# Redesigning a nanobody against a DUF2218 domain-containing protein, swap by swap

The target is a DUF2218 domain-containing protein from an unclassified member of the Porticoccaceae.

Target sequence: MQIATSCFETLKAISYLKKFCRHFAHKLPTKFDHTGGYVDFPFGDCWLRIKGNVITIRLEAETSDSLAKMEGVVGSHMERFAFRDEVKLSWVRQ

Starting nanobody, numbered sequentially along the chain: EVQLQASGGGLVQPGGSLRLSCAASGIVSRIIFMSWYRQAPGKQREVVATIFRDGFTLYQDSVEGRFTISRDMAKNTVYLQMNSLKPEDTAVYFCNAYVGRGLRKDYWGQGTQVTVSS

Computed backbone of the complex, before any changes:
């Protein structure tokens, strides 16, 4: 199991989580509320959690290549939704 | 390939408590989350509570603070502790398990009746 984690701080954490999850809920199995979410991508699992003003995103995939795809897709979408805050995600591999 | 066995329903007075159990067997290592759903007569099935593999939980607004979803990893069993029960909680409750990673398949247990009546 390959794992990557990213986090960032924002006063709009709930808004960004909801935008992210609502976007994917139309295409992929998704569950979320104001504290966290899950999206089932074809190539891996995406977990989101909010504590205070911090969003933590955890990605799980079976291969390093799939994990890289996850980082790209999740990163670009979250950065687009959080454009006003100029968010740029950095991923830490485990 | 996941089998779910739910139990614990019954008749209780308003304000009472019940605990539902759902034992999972089969390919349990691939379960991403387990949920309790309920369906009242004439209504659509709705999710009540969910517990994810990492322990994160989600609740329907109407049950938050009264219901608690939990699990016993050794027994592959998920519980729903239902406190402060109200007549509107009356429904058939179903256990669900979701297997992701390409399969995207829901598995369902048999329903168990919960009746809250004075």
């Amino acid at each position: 199991m390959q794992i990557a984690t990213s986090c960032f701080e924002t006063l709009k954490a709930i808004s960004y989580l909801k935008k992210f999850c609502r976007h994917f809920a139309h295409k992929l199995p998704t569950k979320f509320d104001h504290t966290g979410g899950y999206v089932d991508f074809p190539f891996g699992d995406c977990w989101l959690r909010i504590k205070g003003n911090v969003i933590t995103i955890r990605l799980e995939a079976e291969t390093s290549d799939s994990l890289a795809k996850m980082e790209g897709v999740v990163g670009s979408h979250m950065e687009r939704f959080a454009f006003r805050d100029e968010v740029k995600l950095s991923w830490v591999r485990q | 390939e996941v089998q779910l066995q739910a139990s614990g329903g019954g008749l209780v007075q308003p304000g009472g408590s019940l605990r539902l159990s759902c034992a999972a067997s089969g390919i349990v290592s691939r379960i991403i989350f387990m949920s309790w759903y309920r369906q009242a007569p004439g209504k659509q099935r709705e999710v009540v509570a969910t517990i994810f593999r990492d322990g994160f939980t989600l609740y329907q607004d109407s049950v938050e603070g009264r219901f608690t979803i939990s699990r016993d990893m050794a027994k592959n069993t998920v519980y729903l502790q239902m406190n402060s029960l109200k007549p509107e909680d009356t429904a058939v409750y179903f256990c669900n398990a979701y297997v992701g990673r390409g399969l995207r398949k829901d598995y369902w247990g048999q329903g168990t009746q919960v009746t809250v009546s004075s």

The structures and the effects on binding described here were all computed by a structure prediction model; none was measured.

## V99I

The first round made one swap in CDR3, V to I at position 99, and it was predicted to be helpful. Neither V99 nor I99 had a steady contact with the target. What changed was nearby: the binder's R101 now also rested against the target's G44 and D45. Perhaps the slightly larger greasy side chain favors a loop shape that suits R101, but the contacts only hint at this. I99 was carried forward.

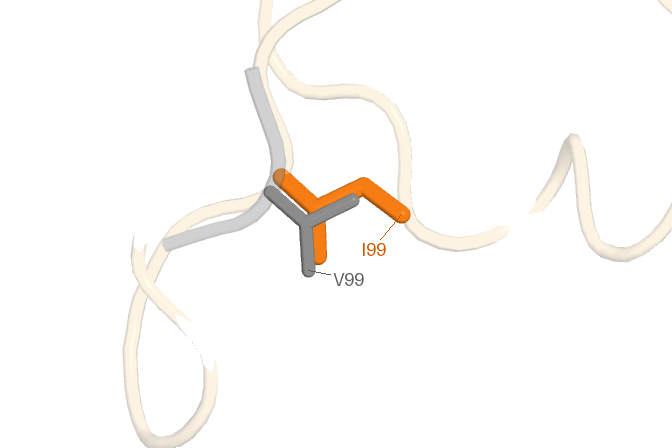
V99I in CDR3, with no target residue close enough to be drawn. Here and below, any dashes link polar atoms that lie close in one sampled model; the text counts only contacts that most of the models share.

## F33Y

F to Y at position 33, in CDR1, was predicted to be harmless, with no real change against the running best. F33 lay against the target's K31 and Y38, while Y33 kept only the K31 contact. Tyrosine is still a flat aromatic ring, just with a hydroxyl added, which may be why so little changed. The running best kept F33.

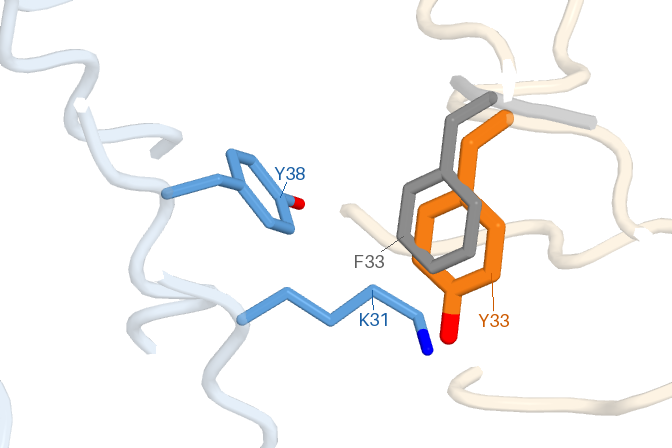
F33Y in CDR1, beside the target's K31 and Y38.

## S35K with G100D

This round paired S to K at position 35, in CDR1, with G to D at position 100, in CDR3. The pair was expected to reduce affinity by a large margin. Before the swaps, S35 only grazed the target's K31 and G100 only grazed its D40. Afterwards the model could not settle on how the binder sits, so no new contacts can be read. Both swaps put a charge near a target residue of the same sign, and repulsion is a plausible reason, but the round can't say which one did the damage. Neither was kept.

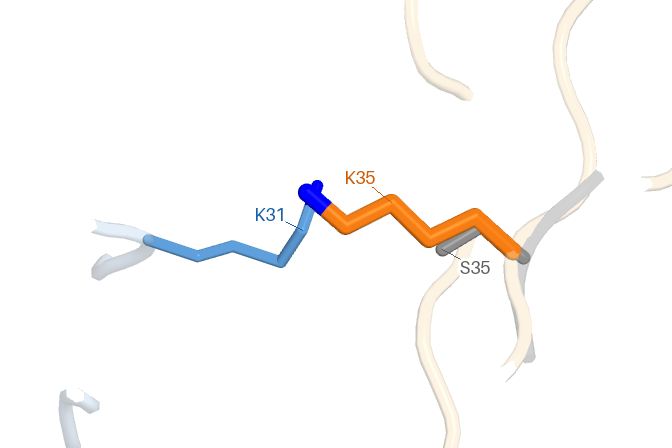
S35K laid onto the earlier design's pose, near the target's K31.

## F56N with T57Y

Two neighbors in CDR2 changed together: F to N at position 56 and T to Y at position 57. The double swap underperformed in silico. F56 had covered the target's T35, G36 and R49, whereas T57 had no steady contact. The new placement was too uncertain to show what N56 or Y57 would touch. Losing the broad F56 side chain may have cost contact area, though Y57 could equally be at fault. The running best stayed as it was.

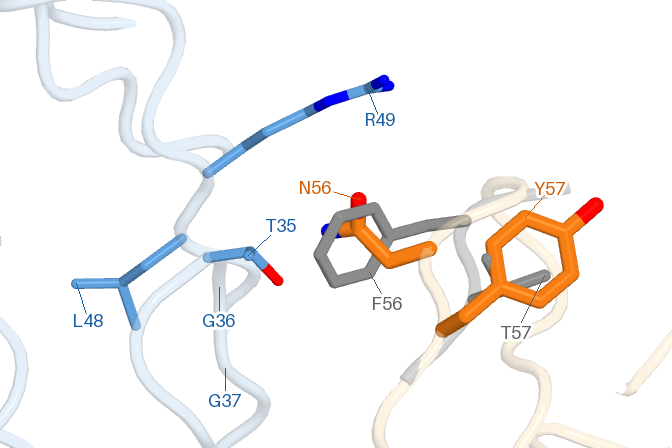
F56N and T57Y in CDR2, with the target's T35, G36, G37, L48 and R49.

## S35R

S to R at position 35, this time alone, was predicted to be strongly harmful. The small S35 side chain had just brushed the target's K31. With R35 the model lost confidence in the binding pose. Arginine is long and positively charged, and so is the lysine it would face, so both crowding and repulsion are reasonable suspects. S35 stayed.

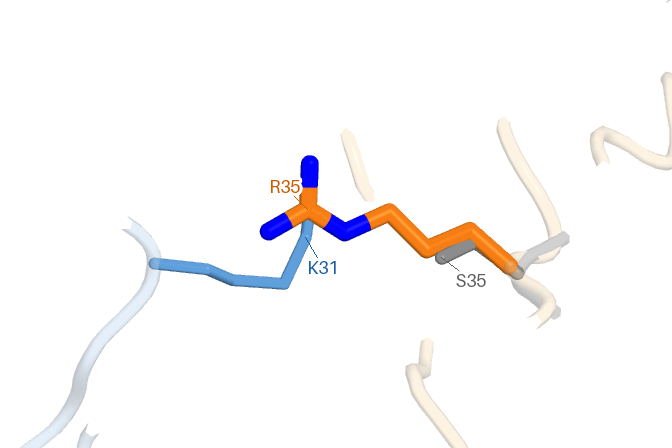
S35R laid onto the earlier design's pose, near the target's K31.

## L58F with G100D

Here L to F at position 58, in CDR2, was combined with G to D at position 100, in CDR3. The combination fell far behind the running best in silico. L58 had been nestled against the target's K31, F32 and D33, and G100 had only light contact with D40. No reliable pose came back for the double variant. An acidic D100 near the target's acidic D40 is an obvious worry, but the bulkier F58 may have hurt too, and this round doesn't separate them. Both were dropped.

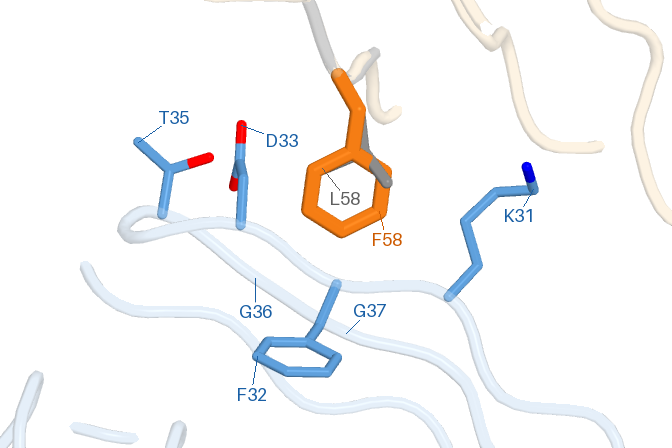
L58F laid onto the earlier design's pose, with the target's K31, F32, D33, T35, G36 and G37.

## T50W

T to W at position 50, in CDR2, was expected to reduce affinity greatly. T50 is a small residue that sat against the target's K31. Its replacement is the largest side chain available, and the predicted binding mode became unreliable. Lack of room is the likeliest reading, though no contacts are available to confirm it. The running best kept T50.

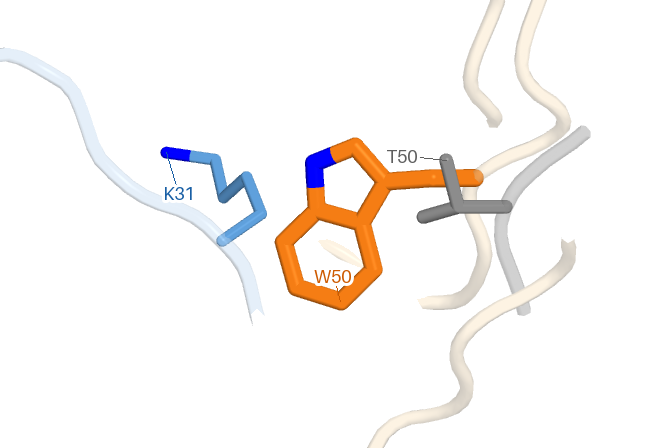
T50W in CDR2, near the target's K31.

## G55R with L58R

Two arginines went into CDR2: G to R at position 55 and L to R at position 58. Together they were predicted to be severely harmful. G55 had no steady contact with the target, but L58 was tucked against K31, F32 and D33. The model gave no trustworthy placement for the variant. Trading a greasy side chain for a positive one beside the target's K31 looks costly, although R55 can't be cleared of blame. Neither arginine was carried forward.

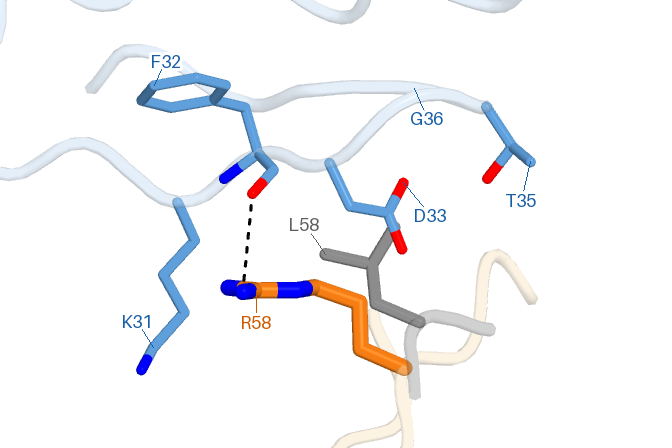
L58R in CDR2, with the target's K31, F32, D33, T35 and G36.

## F52E

F to E at position 52, in CDR2, underperformed badly in silico. F52 had rested on the target's K31, Y38 and W47, two of them aromatic. With E52, the pose was no longer dependable. A glutamate might have paired with K31, but its charge is probably a poor match for the aromatic surface of Y38 and W47. F52 stayed in the running best.

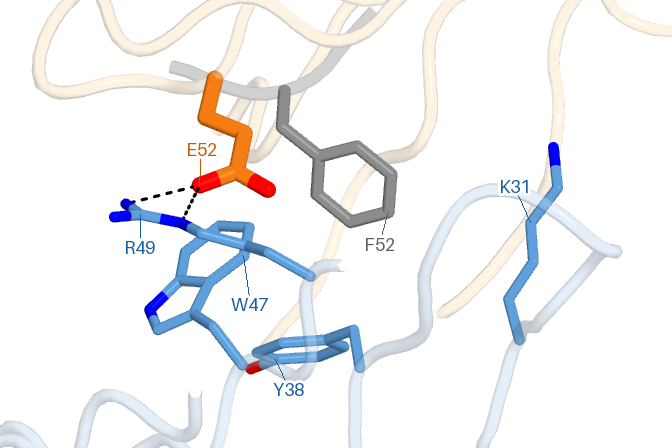
F52E in CDR2, with the target's K31, Y38, W47 and R49.

## Y98N

Y to N at position 98, in CDR3, was predicted to be very harmful. Y98 did two jobs: it covered the target's P29 and D40, and it hydrogen-bonded to D40. The variant had no confidently predicted pose. Asparagine is polar but much smaller and has no ring, so it probably can't replace both the coverage and the bond. Y98 was retained.

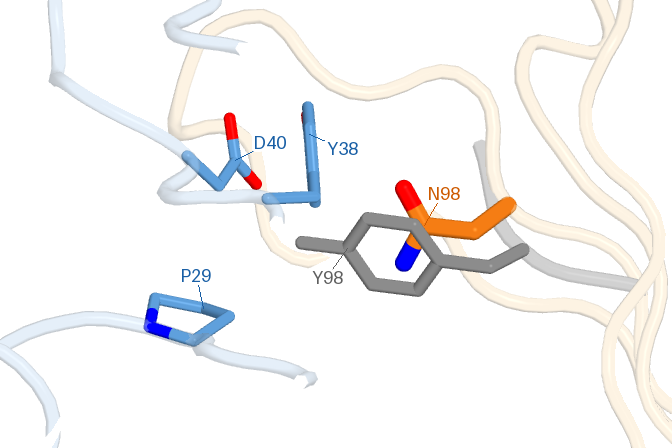
Y98N in CDR3, with the target's P29, Y38 and D40.

## L58Y

L to Y at position 58, with nothing else changed, was expected to cause a large loss of affinity. L58 contacted the target's K31, F32 and D33, and once Y58 was in place the model no longer agreed on a pose. Tyrosine is bigger and more polar than leucine, and either property could be the problem in this spot. The running best kept L58.

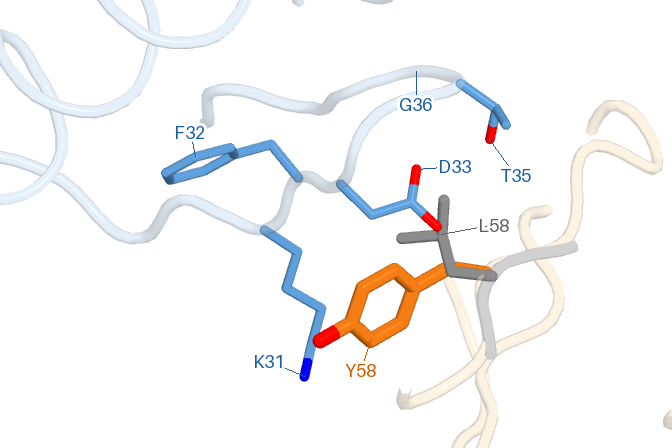
L58Y in CDR2, with the target's K31, F32, D33, T35 and G36.

## F56Y with L58H

This round joined F to Y at position 56 and L to H at position 58, both in CDR2. The pair was predicted to be harmful, though the pose could be read this time. Y56 gained a hydrogen bond to the target's T35 and still touched R49, but lost G36. H58 gained a hydrogen bond to D33 while giving up K31 and F32. The new polar bonds apparently didn't pay for the lost coverage, and the two swaps can't be scored separately. Neither was kept.

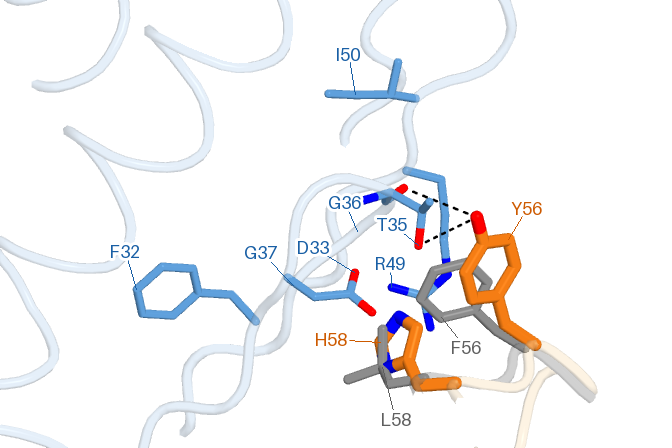
F56Y and L58H in CDR2, with the target's F32, D33, T35, G36, G37, R49 and I50.

## F52L

F to L at position 52 outperformed the running best by a wide margin in silico. L52 kept the contacts with the target's Y38 and W47 and let go of K31. Around it, the binder's Y37 picked up a hydrogen bond to K31, L58 reached G36, and the backbone of Y59 bonded to D33; R101 lost its packing against D45. A smaller side chain that is still greasy may simply fit better here, letting its neighbors settle closer. L52 joined I99 in the running best.

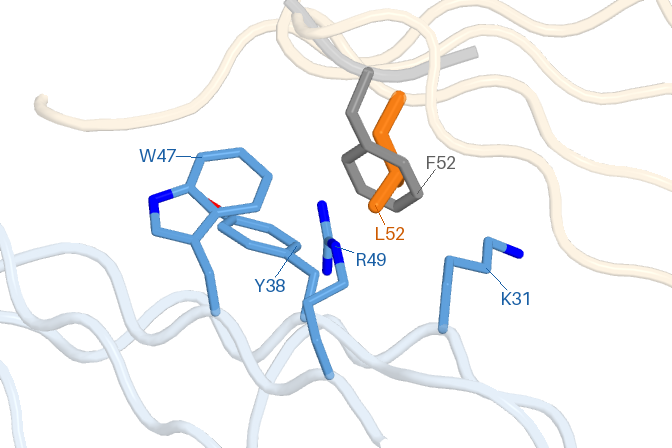
F52L in CDR2, with the target's K31, Y38, W47 and R49.

## F56H with G102R

F to H at position 56, in CDR2, came together with G to R at position 102, in CDR3. The pair was expected to enhance affinity. H56 formed a hydrogen bond to the target's T35 and still lay against T35 and R49, though it lost G36. R102 made no steady contact, and T50 lost its touch on K31. A ring that is also polar seems to suit the T35 and R49 surface, but the contribution of R102 remains unknown. Both swaps were carried forward.

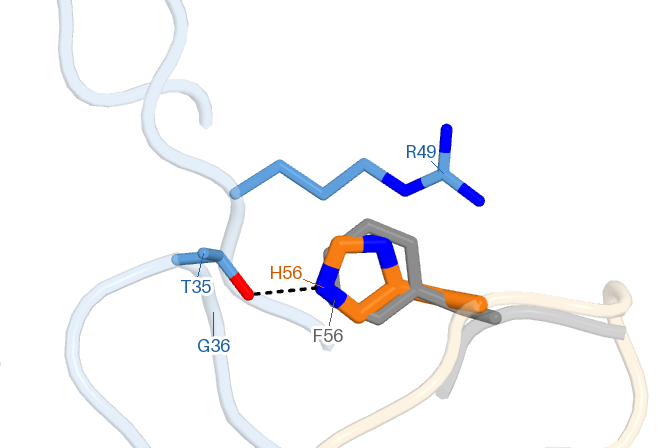
F56H in CDR2, with the target's T35, G36 and R49.

## Y98N, on the updated design

Y to N at position 98 was tried again, now alongside I99, L52, H56 and R102. It was again predicted to be strongly harmful. This time the pose was readable, and N98 had no steady contact: the packing on the target's P29 and D40 was gone, and so was the hydrogen bond to D40. R101 gained a touch on G44, which evidently didn't compensate. Y98 stayed.

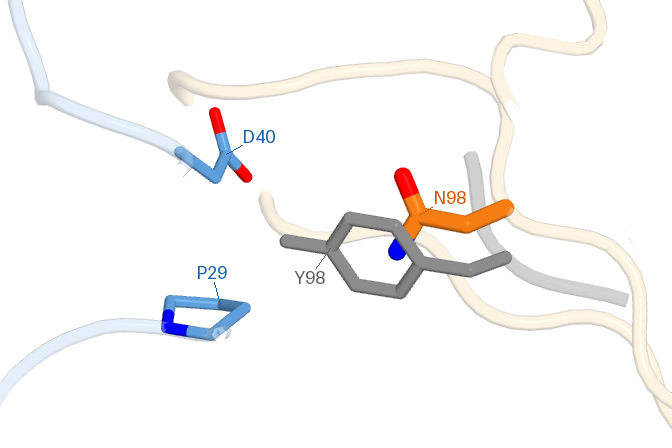
Y98N in CDR3 of the updated design, with the target's P29 and D40.

## T57L

T to L at position 57, in CDR2, made no meaningful difference in silico. Both residues only skimmed the target's D33 and T35, which fits a neutral result. R101 and R102 each gained a salt bridge with E62, yet the prediction didn't improve. T57 was left in place.

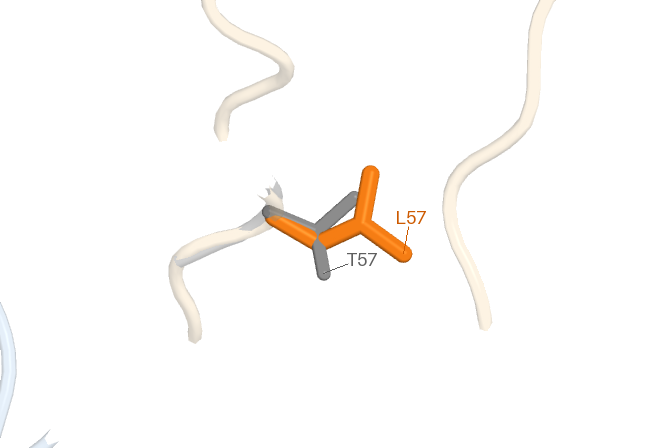
T57L in CDR2, with no target residue close enough to be drawn.

## F33N

F to N at position 33 was predicted to be harmless, level with the running best. N33 only grazed the target's K31 and Y38, where F33 had packed properly. Elsewhere the binder's V47 moved onto K31 and R101 onto G44, while R101 lost its salt bridge with D45. Those gains may have offset the losses. F33 was kept.

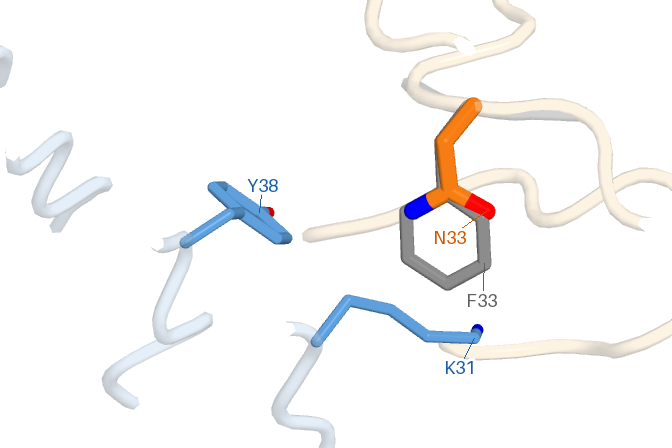
F33N in CDR1, with the target's K31 and Y38.

## F33I

F to I at position 33 was expected to reduce affinity. I33 held on to the target's Y38 but lost K31, and the backbone hydrogen bond from R101 to D40 disappeared as well. That lost bond may explain the drop better than the side chain's own contacts, since N33 touched even less without a penalty. The running best didn't change.

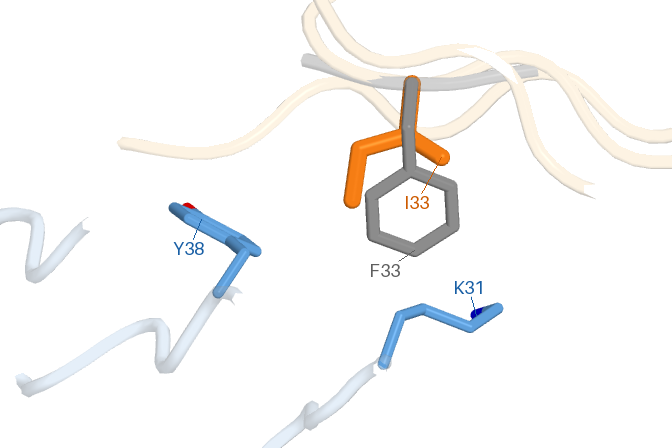
F33I in CDR1, with the target's K31 and Y38.

## G100E

G to E at position 100, in CDR3, was predicted to be harmful. G100 had grazed the target's D40; E100 had no steady contact, and R101 lost its backbone hydrogen bond to D40. R102 gained a salt bridge with E62 and R101 touched G44, but the net result was still a loss. Repulsion between E100 and D40, both negative, is a likely contributor. G100 stayed.

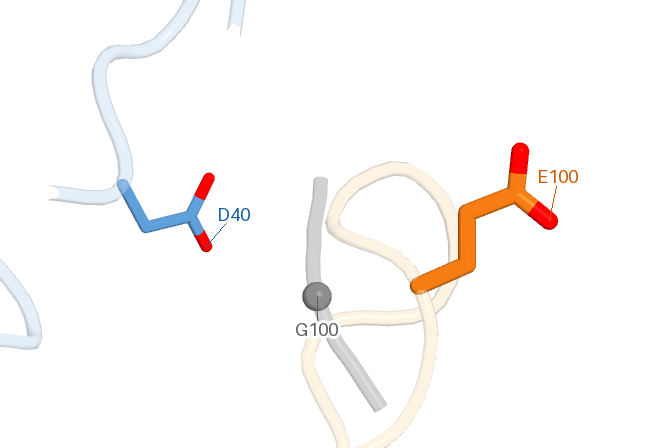
G100E in CDR3, near the target's D40.

## Where it ended up

The overall best was the design from the F56H with G102R round, carrying V99I, F52L, F56H and G102R. It is predicted to be far better than the start.

Final nanobody: EVQLQASGGGLVQPGGSLRLSCAASGIVSRIIFMSWYRQAPGKQREVVATILRDGHTLYQDSVEGRFTISRDMAKNTVYLQMNSLKPEDTAVYFCNAYIGRRLRKDYWGQGTQVTVSS

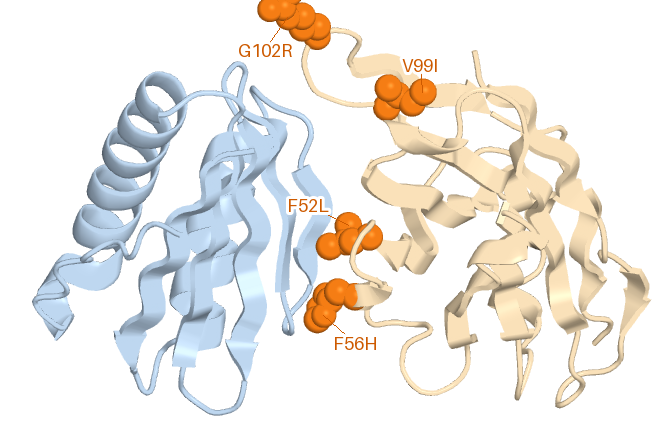
The whole final complex, with the target in pale blue, the binder in pale orange and the side chains that differ from the start as orange spheres.

## What this target wants from a binder

The predictions favor a compact greasy center in CDR2. Position 52 should be hydrophobic but not too large: leucine on the target's Y38 and W47 was favored over phenylalanine, and glutamate did badly. Position 58 wants leucine against K31, F32, D33 and G36. Tyrosine failed there alone, while phenylalanine, arginine and histidine failed only in pairs, so the case against those three is weaker.

At position 56, a ring that can also hydrogen-bond to T35 looks promising. Histidine did well alongside G102R, but tyrosine made the same bond in a losing pair, so the bond alone guarantees nothing.

In CDR3, tyrosine at 98 is the clearest requirement, since asparagine failed on two backgrounds. The acidic D40 and D45 favor the positive R101 and R104 nearby, with R104 bridging to D40 and R101 to D45. In CDR2, R53 pairs with the target's E60 and D54 with its R49. Extra salt bridges to E62 brought no visible gain.

Avoid acids at position 100, near D40; glutamate alone was harmful, and aspartate appeared only in losing pairs. Keep position 35 small and uncharged near K31, and don't force tryptophan into position 50. Position 33 is more forgiving: tyrosine and asparagine were neutral, though isoleucine was not. Position 57 tolerated leucine. Isoleucine at 99 helped without touching the target steadily, a reminder that the predictions can also reward residues behind the contact surface.